Scientist: The target is a bacterial DUF3135 domain-containing protein: MPKSSKRRDLPDESELAVNPSVWLRWYEQHLRQVHQEWAQRRRVAREDLELLLFDRSDLERTLKGLPNALSPAERRKLAKLDETLKQLAPAIRAAIPDLAEMRKSLDIPQSHWWWFLPEERTEG

The starting design is a 90-residue minibinder: MTKEEFNLGQFLLMELVAVQRAVRIFQFHLKKSKSEEEIEKIKESFRKHMLKIIKSIEKKIEKTKNKELKEILIKFLEEVIKIAEKELAQ

Backbone model:
Amino acid sequence: MPKSSKRRDLPDESELAVNPSVWLRWYEQHLRQVHQEWAQRRRVAREDLELLLFDRSDLERTLKGLPNALSPAERRKLAKLDETLKQLAPAIRAAIPDLAEMRKSLDIPQSHWWWFLPEERTEG
Amino acid sequence: MTKEEFNLGQFLLMELVAVQRAVRIFQFHLKKSKSEEEIEKIKESFRKHMLKIIKSIEKKIEKTKNKELKEILIKFLEEVIKIAEKELAQ
């Protein structure tokens, strides 16, 4: 029964799968939390980074079904967030040294570039 | 096909993919785990992941007015819960 209206830093989960704007806000909030933790502590839990990579993949999937759903302002925000995500490449490499094995096991599409974020060339 | 039916199909596909990914991540980590402490952490992560998916489906059920479509969602939720329970029991 319990609606936890007290915590409002994340979007309503019931709308995550069908609304690209809601997925964009979800991605933004998770990315900012992870990026701040990385900037402050230089250590982020593997689980948090895995969920972030999935959030971005789920956003992409909703956009393929609704390609014009994001406004121009939202598209500019997504581009800025993606640049912030790229800054997490060292965090991902440190926390997920087997990322290449993981994305192969999960059949992650090549177009989901965020699963391929090493600095230069990924060694896996 | 109605607009509502099409939107339900897209929702179900997205959630099915999310379930499949959650299970494959879980199995990937279990194969590599070496201690009961690691296994318990992996199970807790999987519970949180599946709970997000379950809550998303529950909210969609609450918002769906068409009874036939609501019943499809309820059956889907039951299967997702069964999958989660089965994976955690190993």
């Amino acid at each position: 029964m319990p609606k936890s209206s007290k915590r409002r830093d994340l979007p309503d989960e019931s709308e995550l799968a069908v609304n690209p704007s809601v997925w964009l806000r979800w991605y933004e909030q998770h990315l900012r939390q992870v990026h701040q933790e990385w900037a402050q502590r230089r250590r982020v839990a593997r689980e948090d980074l895995e969920l972030l990579l999935f959030d971005r993949s789920d956003l992409e999937r909703t956009l393929k079904g609704l390609p014009n759903a994001l406004s121009p302002a939202e598209r500019r925000k997504l581009a800025k967030l993606d640049e912030t995500l790229k800054q997490l490449a060292p965090a991902i490499r440190a926390a997920i040294p087997d990322l290449a094995e993981m994305r192969k096991s999960l059949d992650i599409p090549q177009s989901h570039w965020w699963w391929f974020l090493p600095e230069e060339r990924t060694e896996g | 096909m109605t607009k509502e039916e099409f939107n339900l199909g897209q929702f179900l596909l997205m959630e099915l993919v999310a379930v499949q990914r959650a299970v494959r991540i879980f199995q990937f980590h279990l194969k590599k785990s070496k201690s009961e402490e690691e296994i318990e952490k992996i199970k807790e992560s999987f519970r949180k992941h599946m709970l997000k998916i379950i809550k998303s489906i529950e909210k969609k059920i609450e918002k769906t007015k068409n009874k036939e479509l609501k019943e499809i969602l309820i059956k889907f939720l039951e299967e997702v819960i069964k999958i989660a329970e089965k994976e955690l029991a190993q």

Where do they meet?

Colleague: The binder's first helix runs from target A17 across a hydrophobic patch formed by F54, M102 and L106, with charged residues along its edges. Its second helix touches target W26, E47 and L51. All structures and binding effects here are computed, and none has been tested experimentally.

Scientist: With the starting design as the current lead, what does the binder swap R21Y do?

Colleague: Predicted binding is weaker. Binder R21 rests against target F54 and forms a salt bridge with D58, despite the like-charged R61 nearby. The tyrosine mutant cannot be placed reliably, so the cause is unclear.

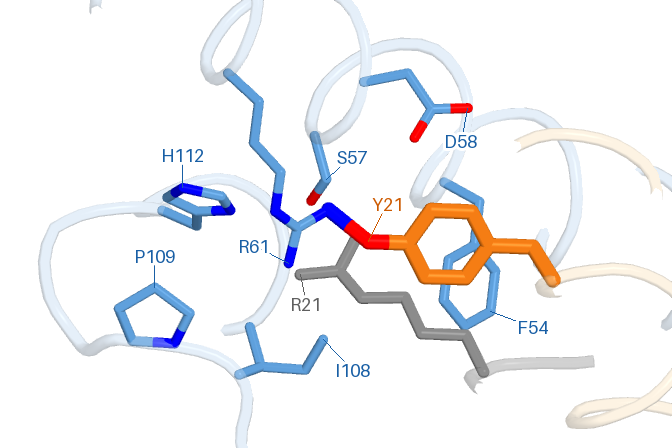
R21Y near target F54, D58 and R61, with the old side chain gray, the new one orange and target residues blue. These views use one predicted model apiece and draw its polar contacts as dashes; the text follows the consensus of the predictions, so the two can differ.

Scientist: And R24K?

Colleague: Predicted affinity is about the same. Arginine hydrogen-bonds to target S105's backbone, contacts L106 and pairs with D107; lysine only grazes L106. The binder shifts, and new contacts with target V18, N19 and D55 may compensate.

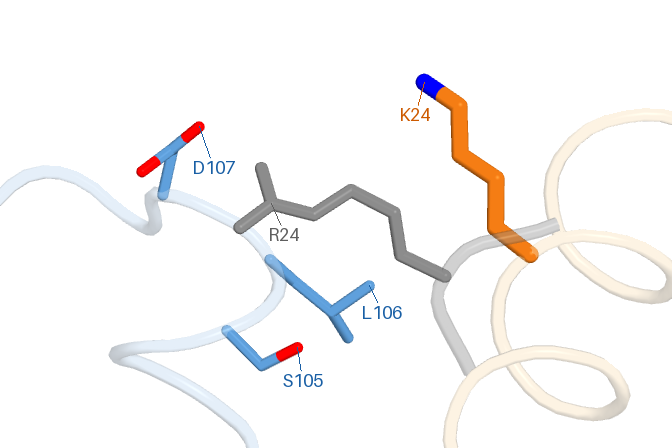
R24K beside target S105, L106 and D107.

Scientist: What about K59A, in the second helix?

Colleague: Computed binding holds steady. The binder moves, but neither side chain makes lasting contact with the target.

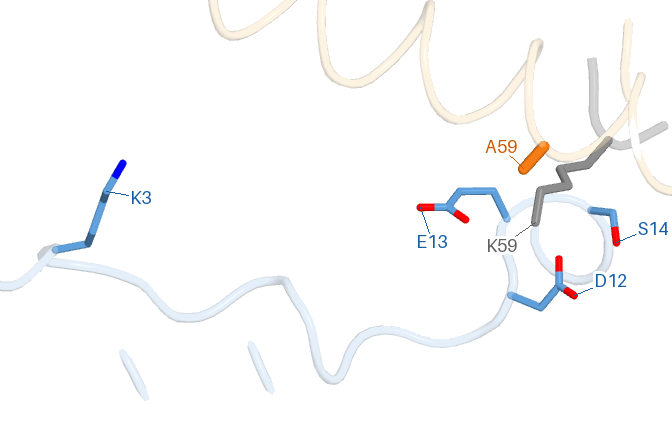
K59A with target K3, D12, E13 and S14.

Scientist: How does F28L fare?

Colleague: It is predicted to bind more weakly. Binder F28 lies against target E101, M102 and S105, while the leucine mutant has no dependable placement. Leucine is also hydrophobic, so the ring's broad, flat face may matter.

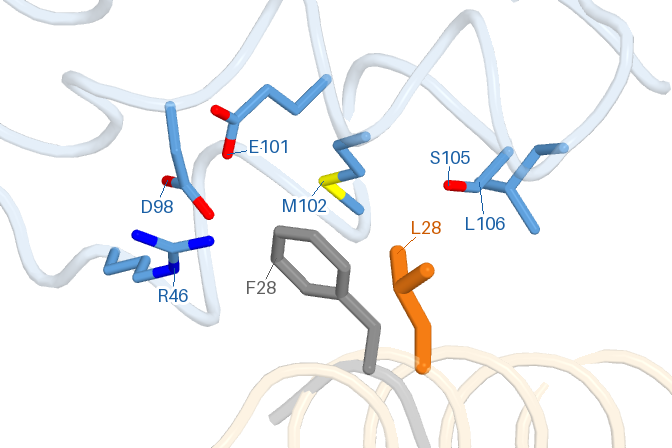
F28L among target E101, M102, S105 and L106.

Scientist: And F28E?

Colleague: Computed binding goes down, again with an uncertain placement. Glutamate removes the ring and would put a negative charge near target D98 and E101, which probably repel it.

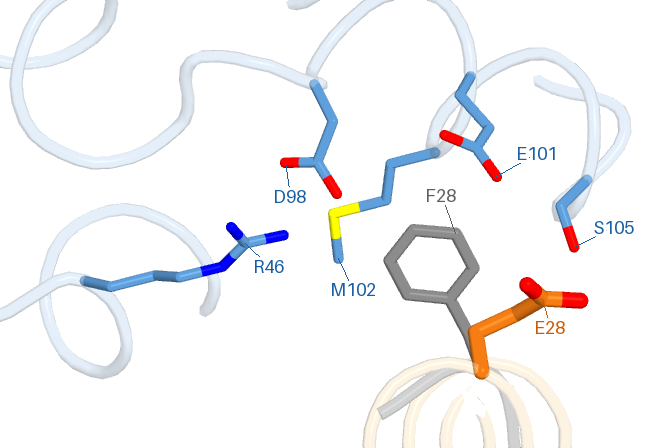
F28E laid onto the earlier design's pose, near target D98, E101 and M102.

Scientist: What if M14F, F28W and K32R come together?

Colleague: Predicted binding is essentially unchanged. As the binder shifts, position 14 trades target A17 and T62 for W23 and W26. Binder W28 keeps against target E101 and M102 and hydrogen-bonds to S105, while binder R32 preserves lysine's salt bridges to target D98 and E101. A larger ring seems tolerable at 28, at least in this combination.

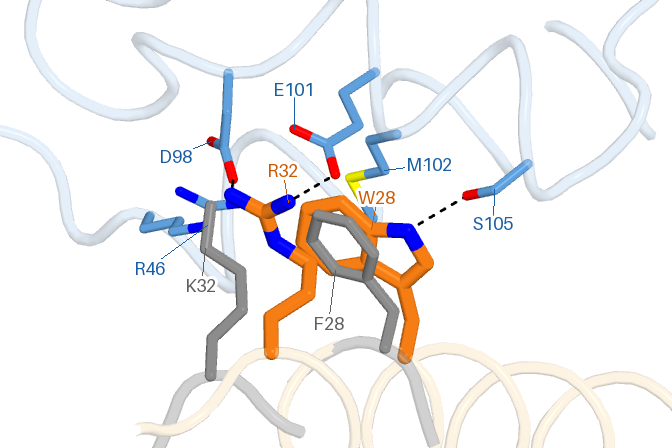
F28W and K32R near target D98, E101, M102 and S105.

Scientist: What happens with I25R?

Colleague: That swap is expected to reduce affinity. Binder I25 nestles among target F54, M102 and L106, and the arginine mutant has no trustworthy placement. Burying a charge in that greasy patch is probably costly.

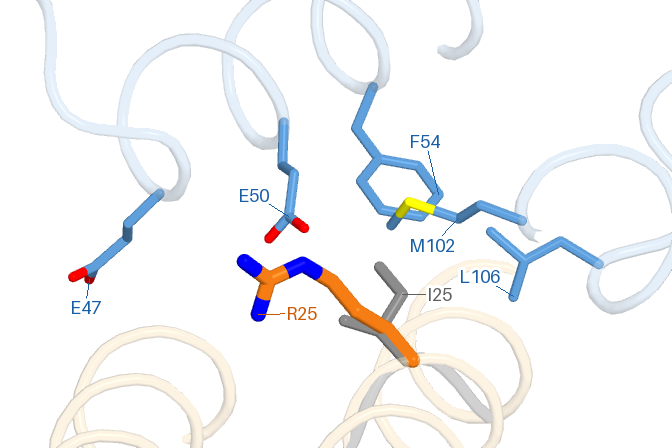
I25R laid onto the earlier design's pose, near target F54, M102 and L106.

Scientist: And S56D?

Colleague: Predicted affinity stays level. Serine has no regular partner, and aspartate merely brushes target W26. The shifted first helix picks up target L16, V18 and W23, to no net effect.

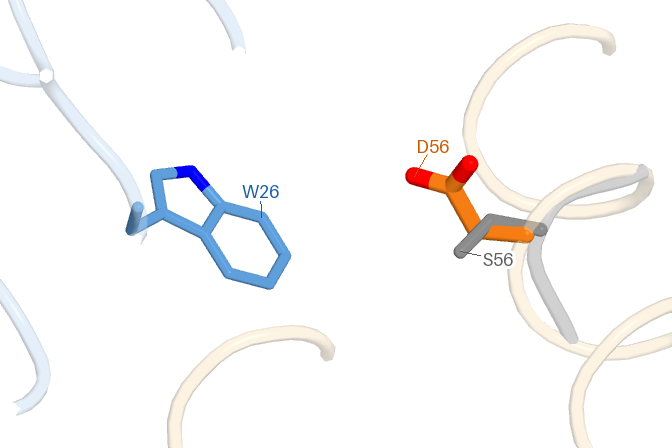
S56D beside target W26, with the old binder laid onto the new pose.

Scientist: Suppose S56D is combined with M14L and S45K?

Colleague: Computed binding hardly moves. In a shifted arrangement, binder position 14 leaves target A17 and T62 for V22, W23 and W26. Binder K45 adds a salt bridge to target E47, which serine already touches, and binder D56 has no steady partner. The starting design remains the current lead.

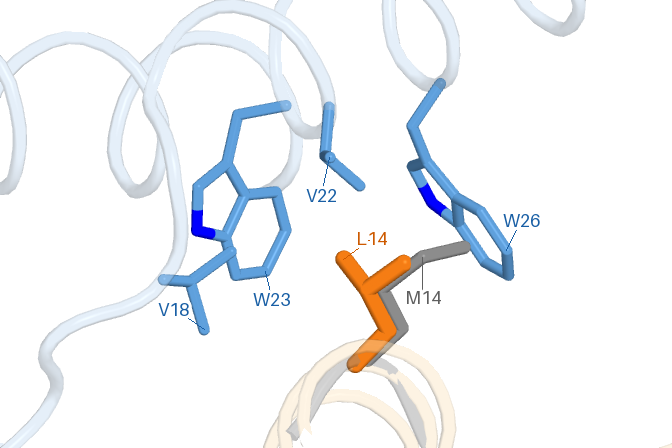
M14L near target V18, V22, W23 and W26, with the old binder laid onto the new pose.

Scientist: What does A18I do?

Colleague: Predicted binding is much stronger. Alanine makes no lasting contact, whereas isoleucine reaches target W26. The binder resettles, and its R21 gains a salt bridge to target D55. The larger hydrophobic side chain plausibly fills space against the tryptophan ring and shields it from water. This mutant becomes the current lead.

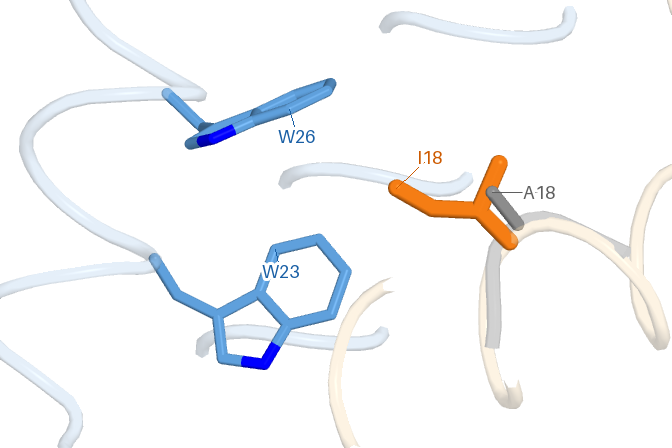
A18I beside target W23 and W26, with the old binder laid onto the new pose.

Scientist: On that background, how about R21V, F28A and K32R?

Colleague: Predicted affinity is far lower, and the complex cannot be modelled with confidence. In the current lead, binder R21 engages target F54, D55 and D58, binder F28 covers target M102, and binder K32 pairs with target D98 and E101. Losing the ring fits the earlier results at 28, but no swap can be blamed individually.

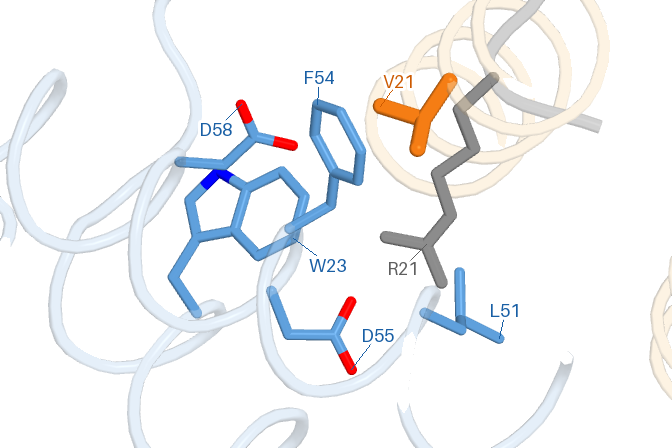
R21V near target F54, D55 and D58.

Scientist: And M14I, F28Y and K32L?

Colleague: Computed binding goes down sharply. The binder shifts, and position 14 keeps target V22 and W23 but loses V18 and W26. Binder Y28 stays against target M102 and S105 and hydrogen-bonds to D98 and M102's backbone. Leucine at 32 gives up the salt bridges to target D98 and E101. The losses at 14 or 32 could be responsible, though the swaps aren't separated.

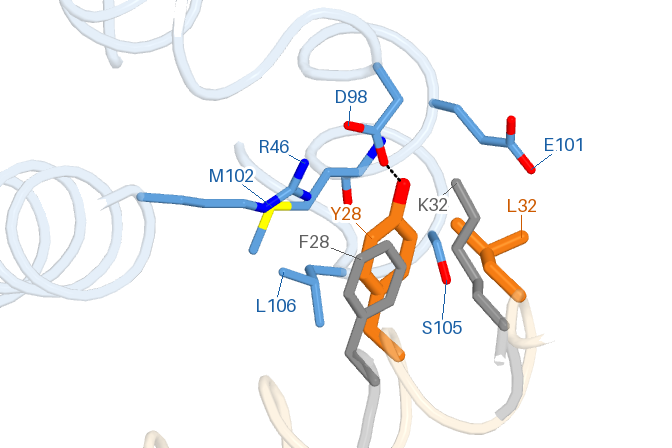
F28Y and K32L near target D98, E101, M102 and S105.

Scientist: What about F6Y, R21D and F28Y?

Colleague: This mutant is predicted to bind more tightly. Binder F6 has no steady partner, but tyrosine's hydroxyl can hydrogen-bond, and Y6 reaches target N19. Binder Y28 bonds to target D98 while still covering M102 and S105. Binder D21 keeps target F54 but replaces arginine's salt bridges with like charge near D55 and D58. Elsewhere, binder I25 trades target M102 for L51, and binder R24 no longer nestles against target L106.

The new hydrogen bonds may outweigh the repulsion, but no single swap can take the credit. All three carry forward in the current lead.

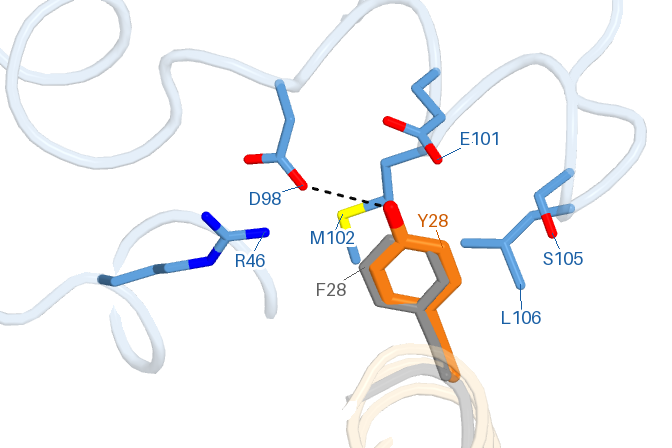
F28Y near target D98, M102 and S105.

Scientist: How do L13G, M14L and H49Q compare with that?

Colleague: Predicted binding is similar. With the binder shifted, glycine at 13 keeps little of leucine's contact with target V18. Position 14 holds target W23 and W26 but loses V18 and V22. Binder Q49 retains target L51 and exchanges E47 for a hydrogen bond to D48, possibly offsetting those losses.

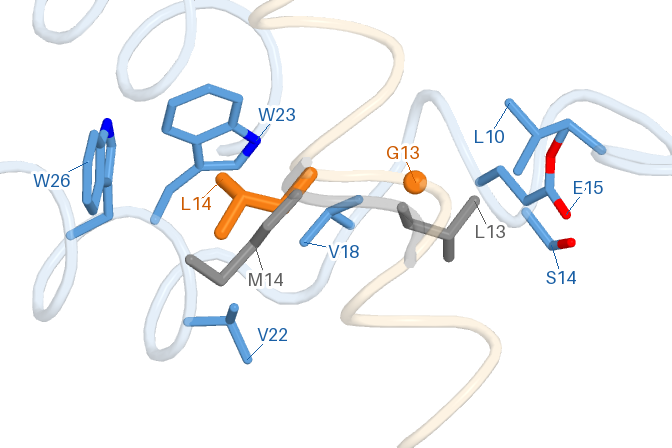
M14L and L13G near target V18, V22, W23 and W26.

Scientist: And A89K, in the third helix?

Colleague: It is expected to leave affinity about where it is. Neither alanine nor lysine engages the target from there.

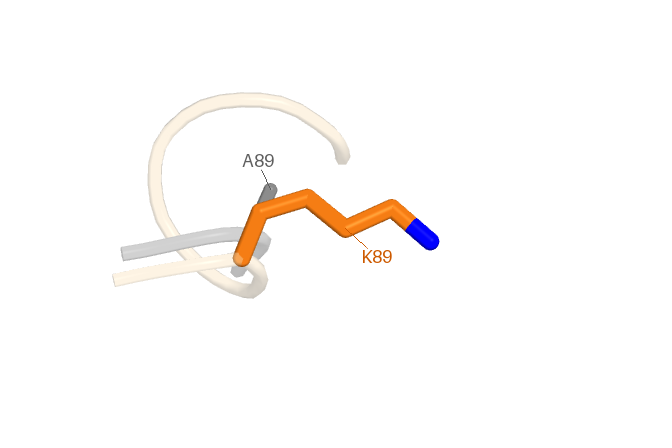
A89K, with no target residue close enough to be drawn.

Scientist: What about M14L, K41E and H49Q?

Colleague: Computed binding stays much the same. Leucine matches methionine's contacts with target V18, V22, W23 and W26, and position 41 has no steady partner with either charge. Binder Q49 keeps target E47 and L51 and adds a hydrogen bond to D48. Binder I25 regains target M102 and binder K52 pairs with target D48, without evident benefit.

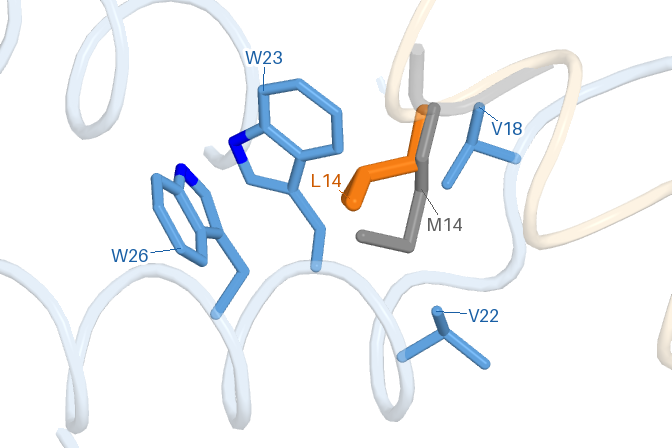
M14L against target V18, V22, W23 and W26.

Scientist: And H49Q alone?

Colleague: Predicted affinity is comparable. Glutamine lies against target E47 and L51, as histidine does. Binder K52 gains a salt bridge to target D48, while binder M14 loses target V22. The current lead stands.

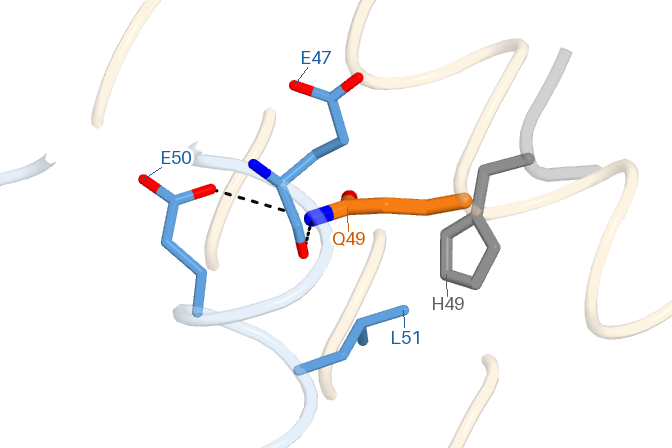
H49Q beside target E47, E50 and L51.

Scientist: Which design is best overall?

Colleague: The one carrying F6Y, A18I, R21D and F28Y. Its modelled interface is confident, and its predicted binding is far stronger than the starting design's.

Its sequence is: MTKEEYNLGQFLLMELVIVQDAVRIFQYHLKKSKSEEEIEKIKESFRKHMLKIIKSIEKKIEKTKNKELKEILIKFLEEVIKIAEKELAQ

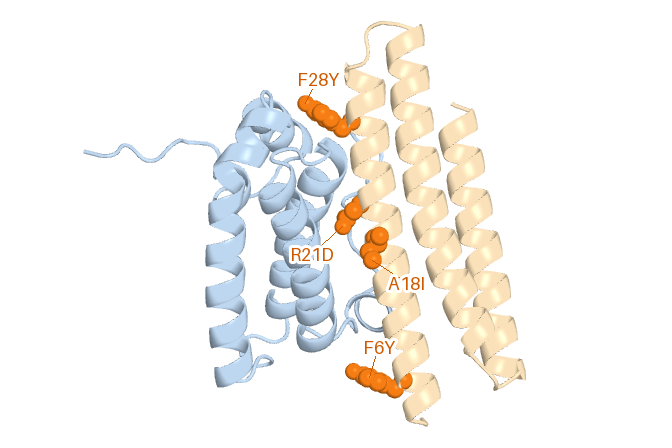
The final complex, with the target pale blue, the binder pale orange and side chains that differ from the start as orange spheres.

Scientist: So what does this target want from a binder?

Colleague: The predictions favor hydrophobic side chains along the first helix. Isoleucine at binder position 18, against target W23 and W26, is the clearest gain, with methionine or leucine beside it at 14. They also favor isoleucine at 25, against target L51 and F54, and an aromatic ring at 28, over target M102 and S105.

Around that core, the best design has binder Y6 hydrogen-bonding to target N19, Y28 to target D98 and H29 to target E50. A positive side chain at 32, facing target E101, looks worth keeping. Binder position 21 touches target F54 but follows no simple charge rule, since arginine and aspartate each appear in a lead.

The predictions argue against tyrosine at 21, arginine at 25, and leucine or glutamate at 28. The swaps tried at binder positions 24, 49, 56, 59 and 89 make little computed difference, so an extra contact is not by itself a sign of tighter predicted binding.